The target is a nucleotidyltransferase.

Target sequence: MRASEILAANRQRVLGIVEAHGARNVRVFGSVLRGADKEGSDVDLLVDMPAGTSLFDIAGLQLELQDALGIKVDLCTEGELHLLLKDEILAEARPL

Starting antibody Fv: VH: EVQLVQSGAEVKKPGSSVKVSCKASGGTSRRIYISWVRQAPGQGLEWMGVILIISGKTDYAQKFQGRVTITADESTSTAYMELSSLRSEDTAVYYCARKGDIPTGLGFAYWGQGTLVTVSS VL: NFMLTQPHSVSESPGKTVTISCTRSSGSITSEHVQWYQQRPGSAPTTVIYRNSNRPSGVPDRFSGSIDSSSNSASLTISGLKTEDEADYYCQSVDESLAAVVFGGGTKLTVL

The predicted pose of the binder on its target:
Amino acid sequence: MRASEILAANRQRVLGIVEAHGARNVRVFGSVLRGADKEGSDVDLLVDMPAGTSLFDIAGLQLELQDALGIKVDLCTEGELHLLLKDEILAEARPL
Amino acid sequence: EVQLVQSGAEVKKPGSSVKVSCKASGGTSRRIYISWVRQAPGQGLEWMGVILIISGKTDYAQKFQGRVTITADESTSTAYMELSSLRSEDTAVYYCARKGDIPTGLGFAYWGQGTLVTVSS
Amino acid sequence: NFMLTQPHSVSESPGKTVTISCTRSSGSITSEHVQWYQQRPGSAPTTVIYRNSNRPSGVPDRFSGSIDSSSNSASLTISGLKTEDEADYYCQSVDESLAAVVFGGGTKLTVL
Repeated sequence: MRASEILAANRQRVLGIVEAHGARNVRVFGSVLRGADKEGSDVDLLVDMPAGTSLFDIAGLQLELQDALGIKVDLCTEGELHLLLKDEILAEARPL
Repeated sequence: EVQLVQSGAEVKKPGSSVKVSCKASGGTSRRIYISWVRQAPGQGLEWMGVILIISGKTDYAQKFQGRVTITADESTSTAYMELSSLRSEDTAVYYCARKGDIPTGLGFAYWGQGTLVTVSS
Repeated sequence: NFMLTQPHSVSESPGKTVTISCTRSSGSITSEHVQWYQQRPGSAPTTVIYRNSNRPSGVPDRFSGSIDSSSNSASLTISGLKTEDEADYYCQSVDESLAAVVFGGGTKLTVL
């Protein structure tokens, strides 16, 4: 099953997990958004996290999302985006 | 295959600083977390801090806050740990350790070979 | 800011079973996953258990991990002990509130 299909089937579960961690504004970008995803592709997600979020909070959310989806999740915040790619990713990213 | 290769052993005087490097290679994840863990002779493991290479964001153990600085160079996938105001009790093997790309949790799937830092007068 | 307490040493004969405990001092052991590392003299640690009870590829199934919420502890159990199992063993968890990794004090396993 393709990553995009898994994400679509689990949309409400993902939103619930994100909300339970105090995160909001979950968006999709990368290969899943562009329809270039294959079986085994990562899901690229962008979220807004509360102020003072640690690396462990972010990694913990990523782990829980990976468990729920059964596929790799690359979870980012805006401050973790590469400067050269930030504007492109923010422009392309779409609400989940 | 993920590998972590550290810089060589160092001998330092009290009051000086040391900077140890850790080059990460392999794996498919863009999100590389590197922790630094030290082990004094005959002692246990002691976590010092972590960096996410792509962002440069860090978290430090309270014990080392103000003495340790962890940095990264994303272009070479290399993390650095600098410990200042060295004392004899800072004599230890310093490891870098990487969180796994597999759903292995928040543990360290990969370890560098260790760098012995000796602080003596 | 919790501690993980392990026995300083344990010993047992080849072929027998040993259990190494890892007791969390405050908060619940179930709040975060527990990892176990093996460290032979002169070597870096290697993972033998991750996320409480999972074995990485290449780790024999005689290594098992468990959680006991009533005693607030994790355990590493090694059955069919071999002389090559002689090593130091560390448990590890995360304190998310302090953004810190916590290691147990380590246990020296002697196989006699």

All structures here were modelled, and every statement about binding is a prediction drawn from them, not a measurement.

## Candidate 1: light R51Y

The substitution R51Y replaced light Arg51 in CDR-L2 (numbering is sequential along each chain), which lay against target Leu63 and formed a salt bridge with target Asp67. The candidate ranked worse than the starting design, which remained the baseline.

Tyrosine reached both residues and hydrogen-bonded to Asp67. A neutral hydroxyl was probably a poorer partner for that carboxylate than a positive charge.

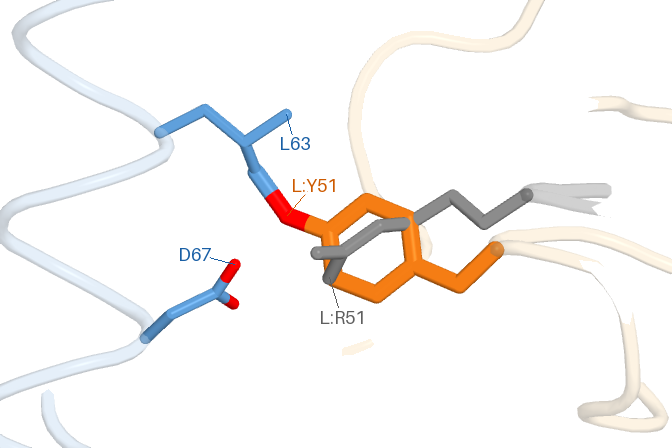
Light R51Y beside target Leu63 and Asp67, with the old side chain in gray, the new one in orange and target residues in blue. These views use one predicted model apiece and draw its polar contacts as dashes; a bond that most other predictions lack is treated as absent in the text.

## Candidate 2: heavy S55E

Heavy Ser55 in CDR-H2 rested against target Glu80. With S55E, predicted affinity was lower, and the serine stayed.

The longer glutamate contacted target Gly79 and Glu80, bringing like charges close together. Their repulsion likely outweighed the added packing.

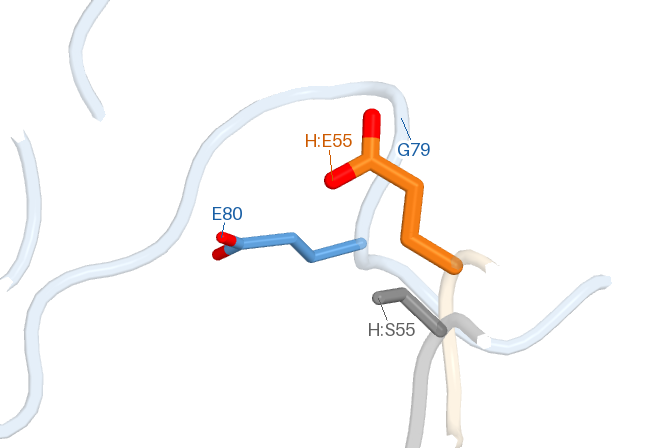
Heavy S55E with target Gly79 and Glu80.

## Candidate 3: heavy I102D

I102D changed heavy Ile102, a CDR-H3 residue with no consistent target contact. It was predicted to strengthen binding and entered the baseline.

Aspartate lay against target Gln66 and formed a hydrogen bond with it. The gain may have come from that bond, from removing a bulky hydrophobic group that had no partner, or from both.

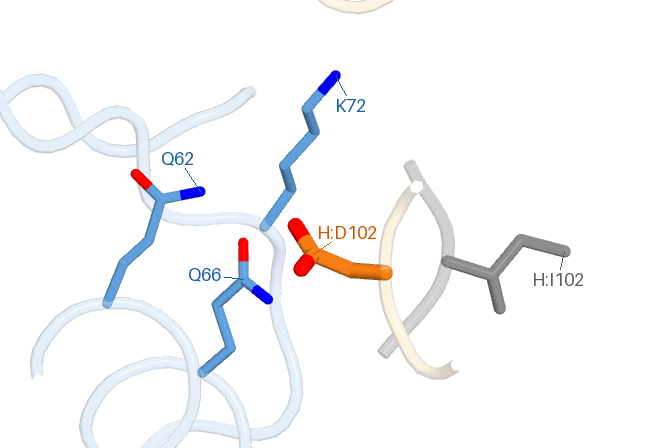
Heavy I102D with target Gln62, Gln66 and Lys72.

## Candidate 4: heavy D59I

Heavy Asp59 in CDR-H2 touched target Ser54 and hydrogen-bonded to the backbone of target Leu55. The D59I candidate ranked far worse and was dropped.

The variant could not be placed reliably on the target, so its contacts were unknown. An isoleucine side chain cannot accept a hydrogen bond, which suggested that the link to the target backbone had helped anchor the antibody.

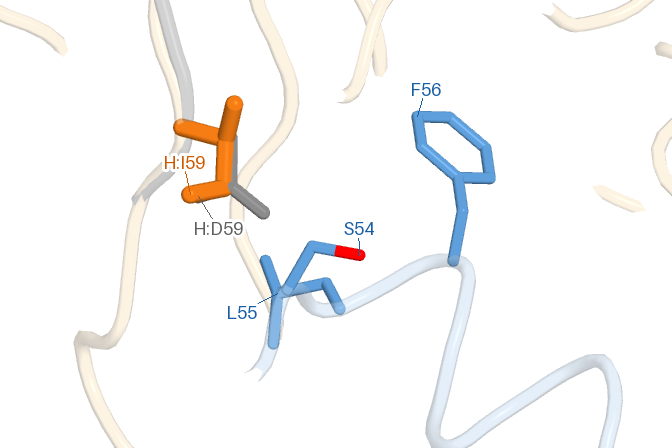
Heavy D59I, superimposed on the baseline pose, with target Ser54, Leu55 and Phe56.

## Candidate 5: light V101S

In CDR-L3, V101S put a small polar residue in place of light Val101, which sat against target Phe56. Predicted affinity was higher, and the serine joined heavy Asp102 in the baseline.

Serine still contacted Phe56 and gained no hydrogen bond to the target, so the contacts did not explain the result. A smaller, unbranched side chain may have left the ring more room.

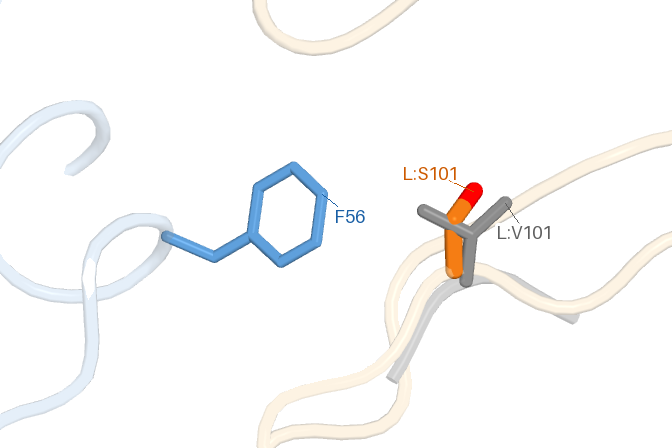
Light V101S beside target Phe56.

## Candidate 6: heavy L52I and D102M

L52I altered heavy Leu52 in CDR-H2, which contacted target Leu55 and Glu80. D102M replaced heavy Asp102, which in the current baseline hydrogen-bonded to target Gln62 and lay against Leu63 and Gln66. Together they were predicted to impair binding severely, and neither was kept.

No trustworthy bound arrangement emerged. Branching near the backbone may have fitted poorly at position 52, or methionine may have returned unwelcome hydrophobic bulk to position 102; the effects could not be separated.

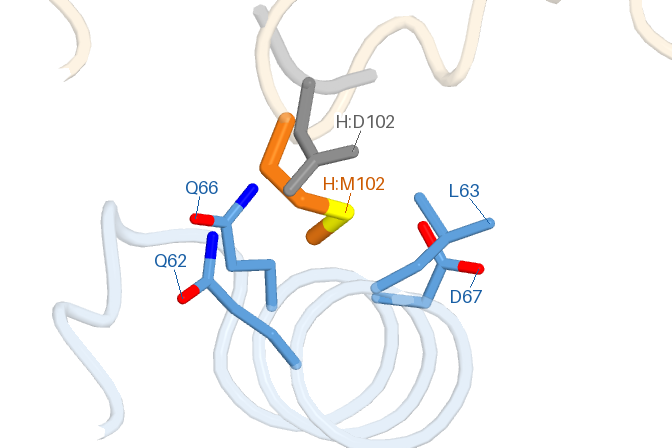
Heavy D102M, overlaid on the baseline pose, with target Gln62, Leu63, Gln66 and Asp67.

## Candidate 7: heavy R30P and light R51Y

Heavy Arg30 in CDR-H1 formed salt bridges with target Asp44 and Asp74, while light Arg51 paired with target Asp67 and touched Leu63. The combination of R30P and R51Y ranked far worse, leaving the baseline unchanged.

Proline made no lasting contact, and tyrosine kept only Leu63. Heavy Arg31 picked up target Asp74 but lost its hydrogen bond to the Leu75 backbone. Heavy Tyr33 and Lys99 left target Ala59, while heavy Ile54 and Lys57 gained target His82 and Ser54, respectively. Losing charge pairs in both chains was the likely cost, and proline may also have strained its loop.

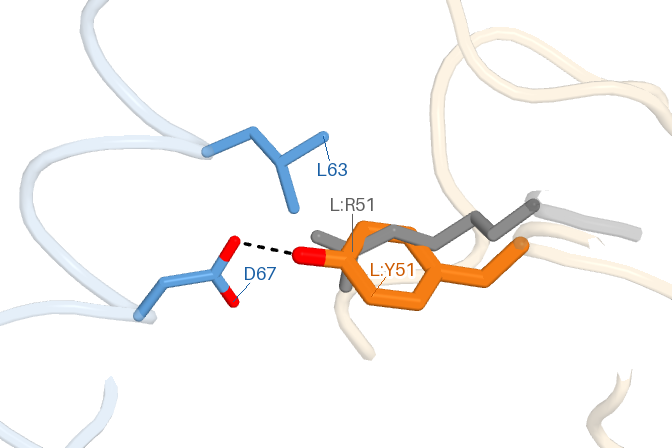
Light R51Y with target Leu63 and Asp67.

## Candidate 8: heavy R30Y and P103Q

R30Y replaced heavy Arg30, the partner of target Asp44 and Asp74, and P103Q replaced heavy Pro103 in CDR-H3, which grazed target Leu63. The pair was predicted to weaken binding and was set aside.

Tyrosine settled against target His82, and glutamine only brushed target Gln66. Heavy Arg31 again took up Asp74, and heavy Tyr33 lost target Ala59. Aromatic packing probably did not repay the lost salt bridges, although P103Q may have contributed.

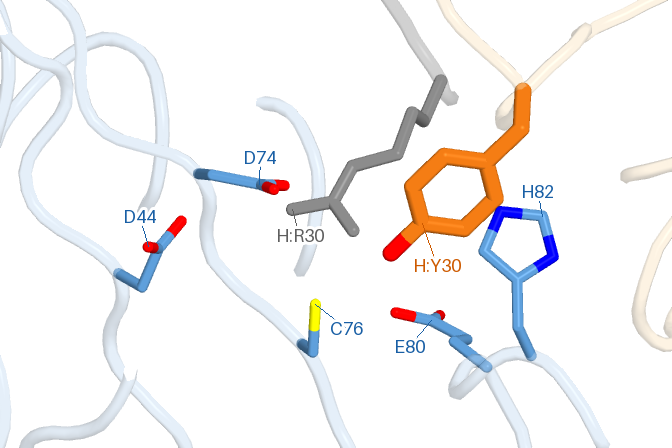
Heavy R30Y with target Asp44, Asp74, Cys76, Glu80 and His82.

## Candidate 9: heavy S55N and light E96R

S55N changed heavy Ser55, which contacted target Glu80. E96R reversed the charge of light Glu96 in CDR-L3, which had no stable contact in the baseline. Predicted affinity was about the same, so the baseline stood.

Arginine lay against target Phe56 and formed a salt bridge with Asp57, while asparagine only skimmed target Gly79 and Glu80. Heavy Lys57 gained target Ser54, and heavy Leu106 lost target Gly60. Either gains and losses cancelled, or the new bridge was worth little.

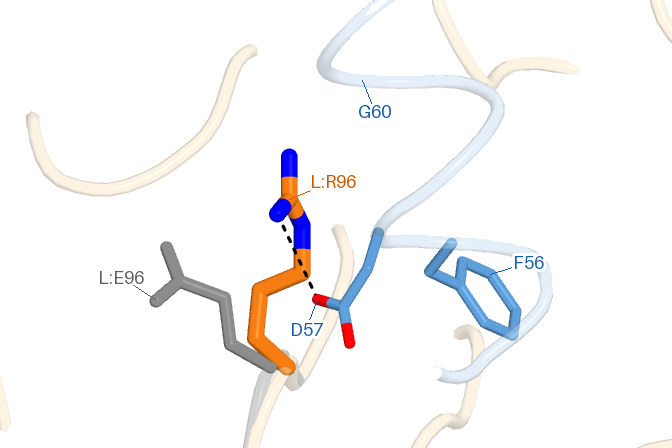
Light E96R with target Phe56, Asp57 and Gly60.

## Candidate 10: heavy K99M and light E96R

K99M replaced heavy Lys99 in CDR-H3, which touched target Ala59, and E96R again replaced the unengaged light Glu96. This pairing was predicted to improve binding, and both substitutions were carried forward.

Methionine and arginine both contacted target Phe56, the arginine bridged to Asp57, and heavy Leu106 again lost target Gly60. A flexible nonpolar chain plausibly suited the surroundings of Phe56 better than a charged lysine. Comparison with candidate 9 pointed toward K99M, but that candidate also carried S55N, so neither substitution was isolated.

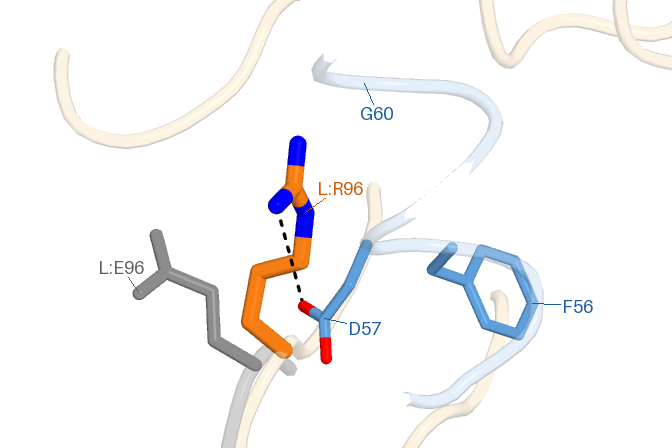
Light E96R beside target Phe56, Asp57 and Gly60.

## Candidate 11: heavy I51V and light R96L

I51V shortened heavy Ile51 in CDR-H2, which scarcely reached target Leu55. R96L replaced light Arg96, the partner of target Phe56 and Asp57. The candidate ranked about level with the baseline and was not adopted.

Valine remained at the fringe of Leu55, and leucine kept the Phe56 contact without the salt bridge. This suggested that the bridge was dispensable as long as the side chain still covered the ring.

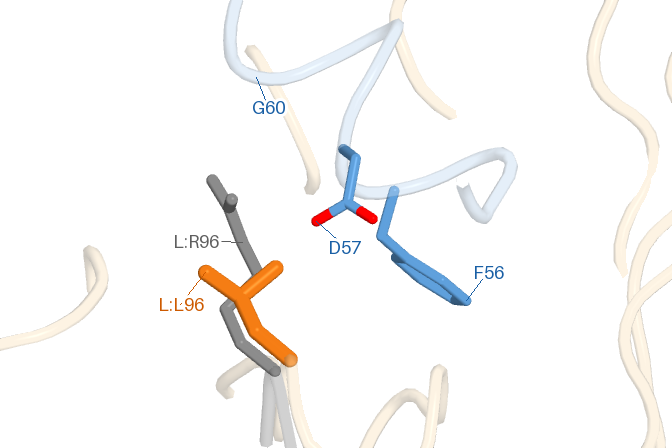
Light R96L with target Phe56, Asp57 and Gly60.

## Candidate 12: heavy D102A and light A100S

Heavy Asp102 hydrogen-bonded to target Gln66, and light Ala100 in CDR-L3 lightly touched target Phe56. Introducing D102A and A100S left predicted binding essentially unchanged, and the baseline was retained.

Each new residue made only glancing contact with the same partner. Since the hydrogen bond disappeared at no evident cost, the gain in candidate 3 may have owed more to removing isoleucine than to adding aspartate.

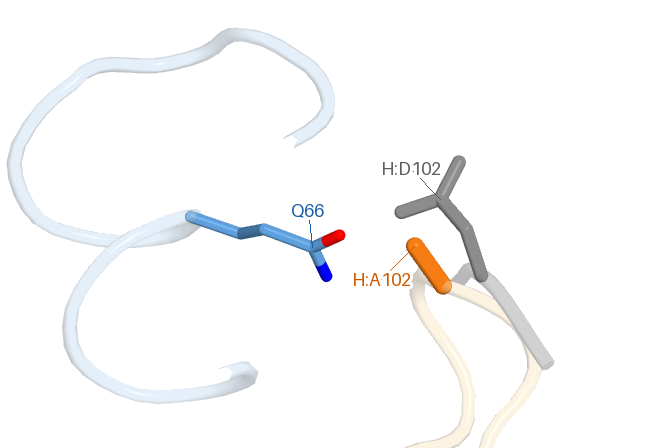
Heavy D102A beside target Gln66.

## Candidate 13: heavy I51P and I54M

I51P and I54M changed heavy Ile51 and Ile54 in CDR-H2, which had marginal contacts with target Leu55 and Glu80, respectively. Predicted affinity was much lower, and both isoleucines stayed.

The antibody shifted on the target. Proline had no persistent contact, while methionine reached target Met49, Thr53 and Thr77. Heavy Tyr33 moved from target Ala59 to Glu80, and heavy Leu52 and Met99 gained target Ser54 and Leu55, respectively. Heavy Asp59 lost both Ser54 and its bond to the Leu55 backbone. Proline may have distorted the base of the loop, or methionine may have drawn it away; either way, the new packing apparently could not replace that anchor.

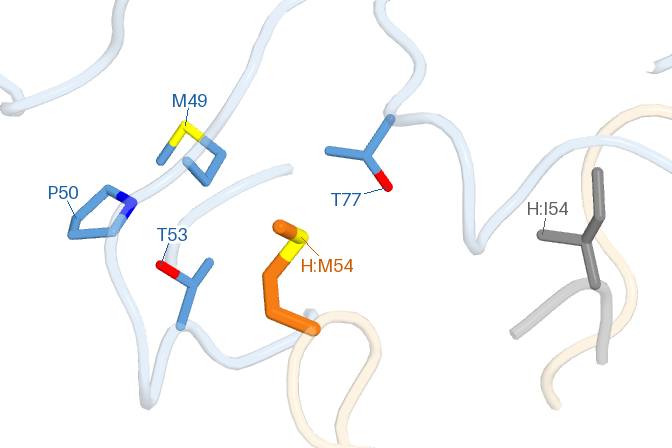
Heavy I54M, with the old binder overlaid on the new pose, beside target Met49, Pro50, Thr53 and Thr77.

## Candidate 14: light S101A

S101A removed the hydroxyl from light Ser101, which rested on target Phe56. The candidate ranked about the same, and serine remained in the baseline.

Alanine only grazed the ring, and heavy Val50 also lost contact with it. Taken with candidate 5, this suggested that small size mattered more here than the hydroxyl.

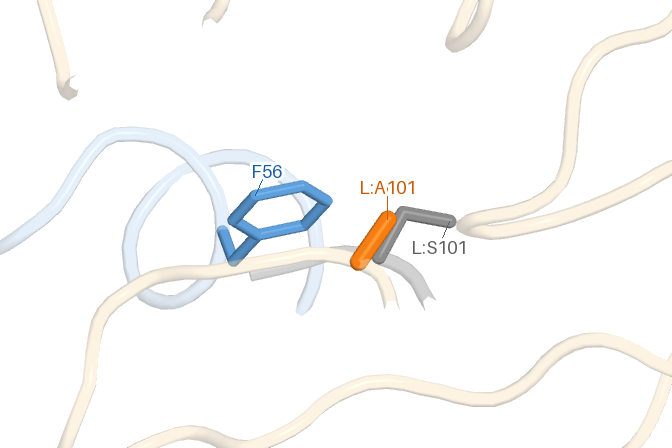
Light S101A beside target Phe56.

## Candidate 15: heavy L52Y and G105V

L52Y enlarged heavy Leu52, which lay against target Leu55 and Glu80. G105V added a side chain at heavy Gly105 in CDR-H3, which just reached target Leu63. The pair was predicted to weaken binding greatly and was rejected.

Tyrosine kept leucine's partners, and valine contacted target Ala59 and Leu63. Heavy Arg31 gained a bridge to target Asp74 and heavy Leu106 reached target Phe56, but heavy Tyr33 lost Ala59. These contacts did not explain so large a drop; crowding or lost glycine flexibility was a possible cause.

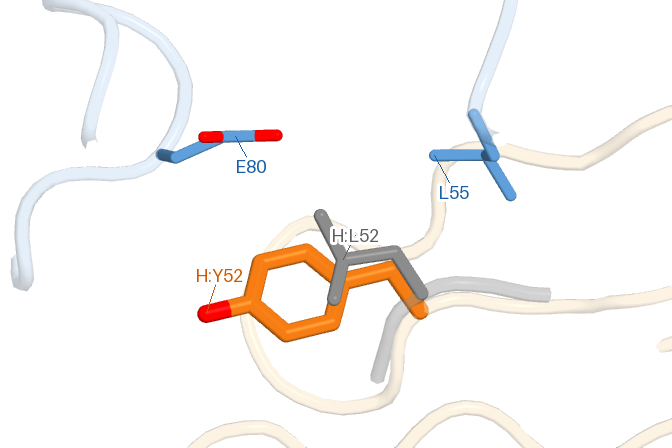
Heavy L52Y with target Leu55 and Glu80.

## The resulting design and the target's preferences

Candidate 10 was the best overall, carrying heavy K99M and I102D with light E96R and V101S. It ranked far better than the start, and its interface was modelled with confidence.

Final sequence: VH: EVQLVQSGAEVKKPGSSVKVSCKASGGTSRRIYISWVRQAPGQGLEWMGVILIISGKTDYAQKFQGRVTITADESTSTAYMELSSLRSEDTAVYYCARMGDDPTGLGFAYWGQGTLVTVSS VL: NFMLTQPHSVSESPGKTVTISCTRSSGSITSEHVQWYQQRPGSAPTTVIYRNSNRPSGVPDRFSGSIDSSSNSASLTISGLKTEDEADYYCQSVDRSLAASVFGGGTKLTVL

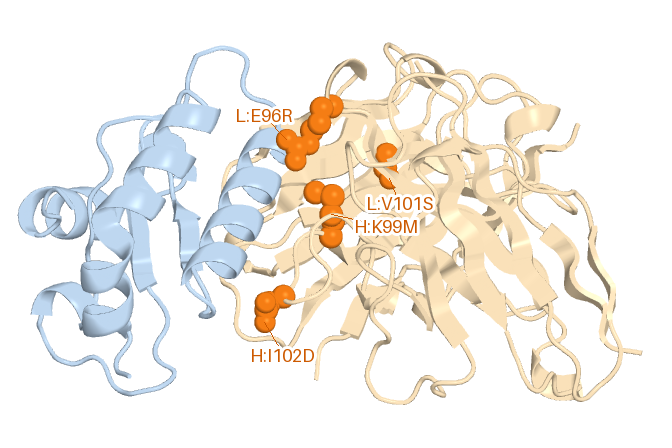
The final complex, with the target in pale blue, the binder in pale orange and side chains that differ from the start as orange spheres.

The predictions favored a largely nonpolar, uncrowded surface over target Leu55, Phe56 and Ala59. Heavy Tyr33, Trp47, Val50, Leu52, Met99 and Leu106 supplied it with light Val94, although most of these were never varied. Beside Phe56, light position 101 did best with a small residue, serine or alanine, and light position 96 accepted arginine or leucine.

Around that patch, the predictions favored keeping the polar anchors: heavy Asp59 as an acceptor for the target Leu55 backbone, light Arg51 opposite target Asp67, and heavy Arg30 opposite target Asp44 and Asp74. The case for Arg30 rested on paired substitutions. Heavy Thr28, bonded to target Lys72, and heavy Arg31, engaging target Gln62, Leu75 and Glu80, went untested. Near target Gln66, heavy position 102 suited a short side chain such as aspartate or alanine.

The predictions argued against removing those anchors or placing a negative charge beside target Glu80. With less certainty, because the substitutions came in pairs, they disfavored proline at heavy 30 or 51, isoleucine or tyrosine at heavy 52, and hydrophobic bulk at heavy 102 or 105. Added contacts alone were a poor guide to predicted affinity.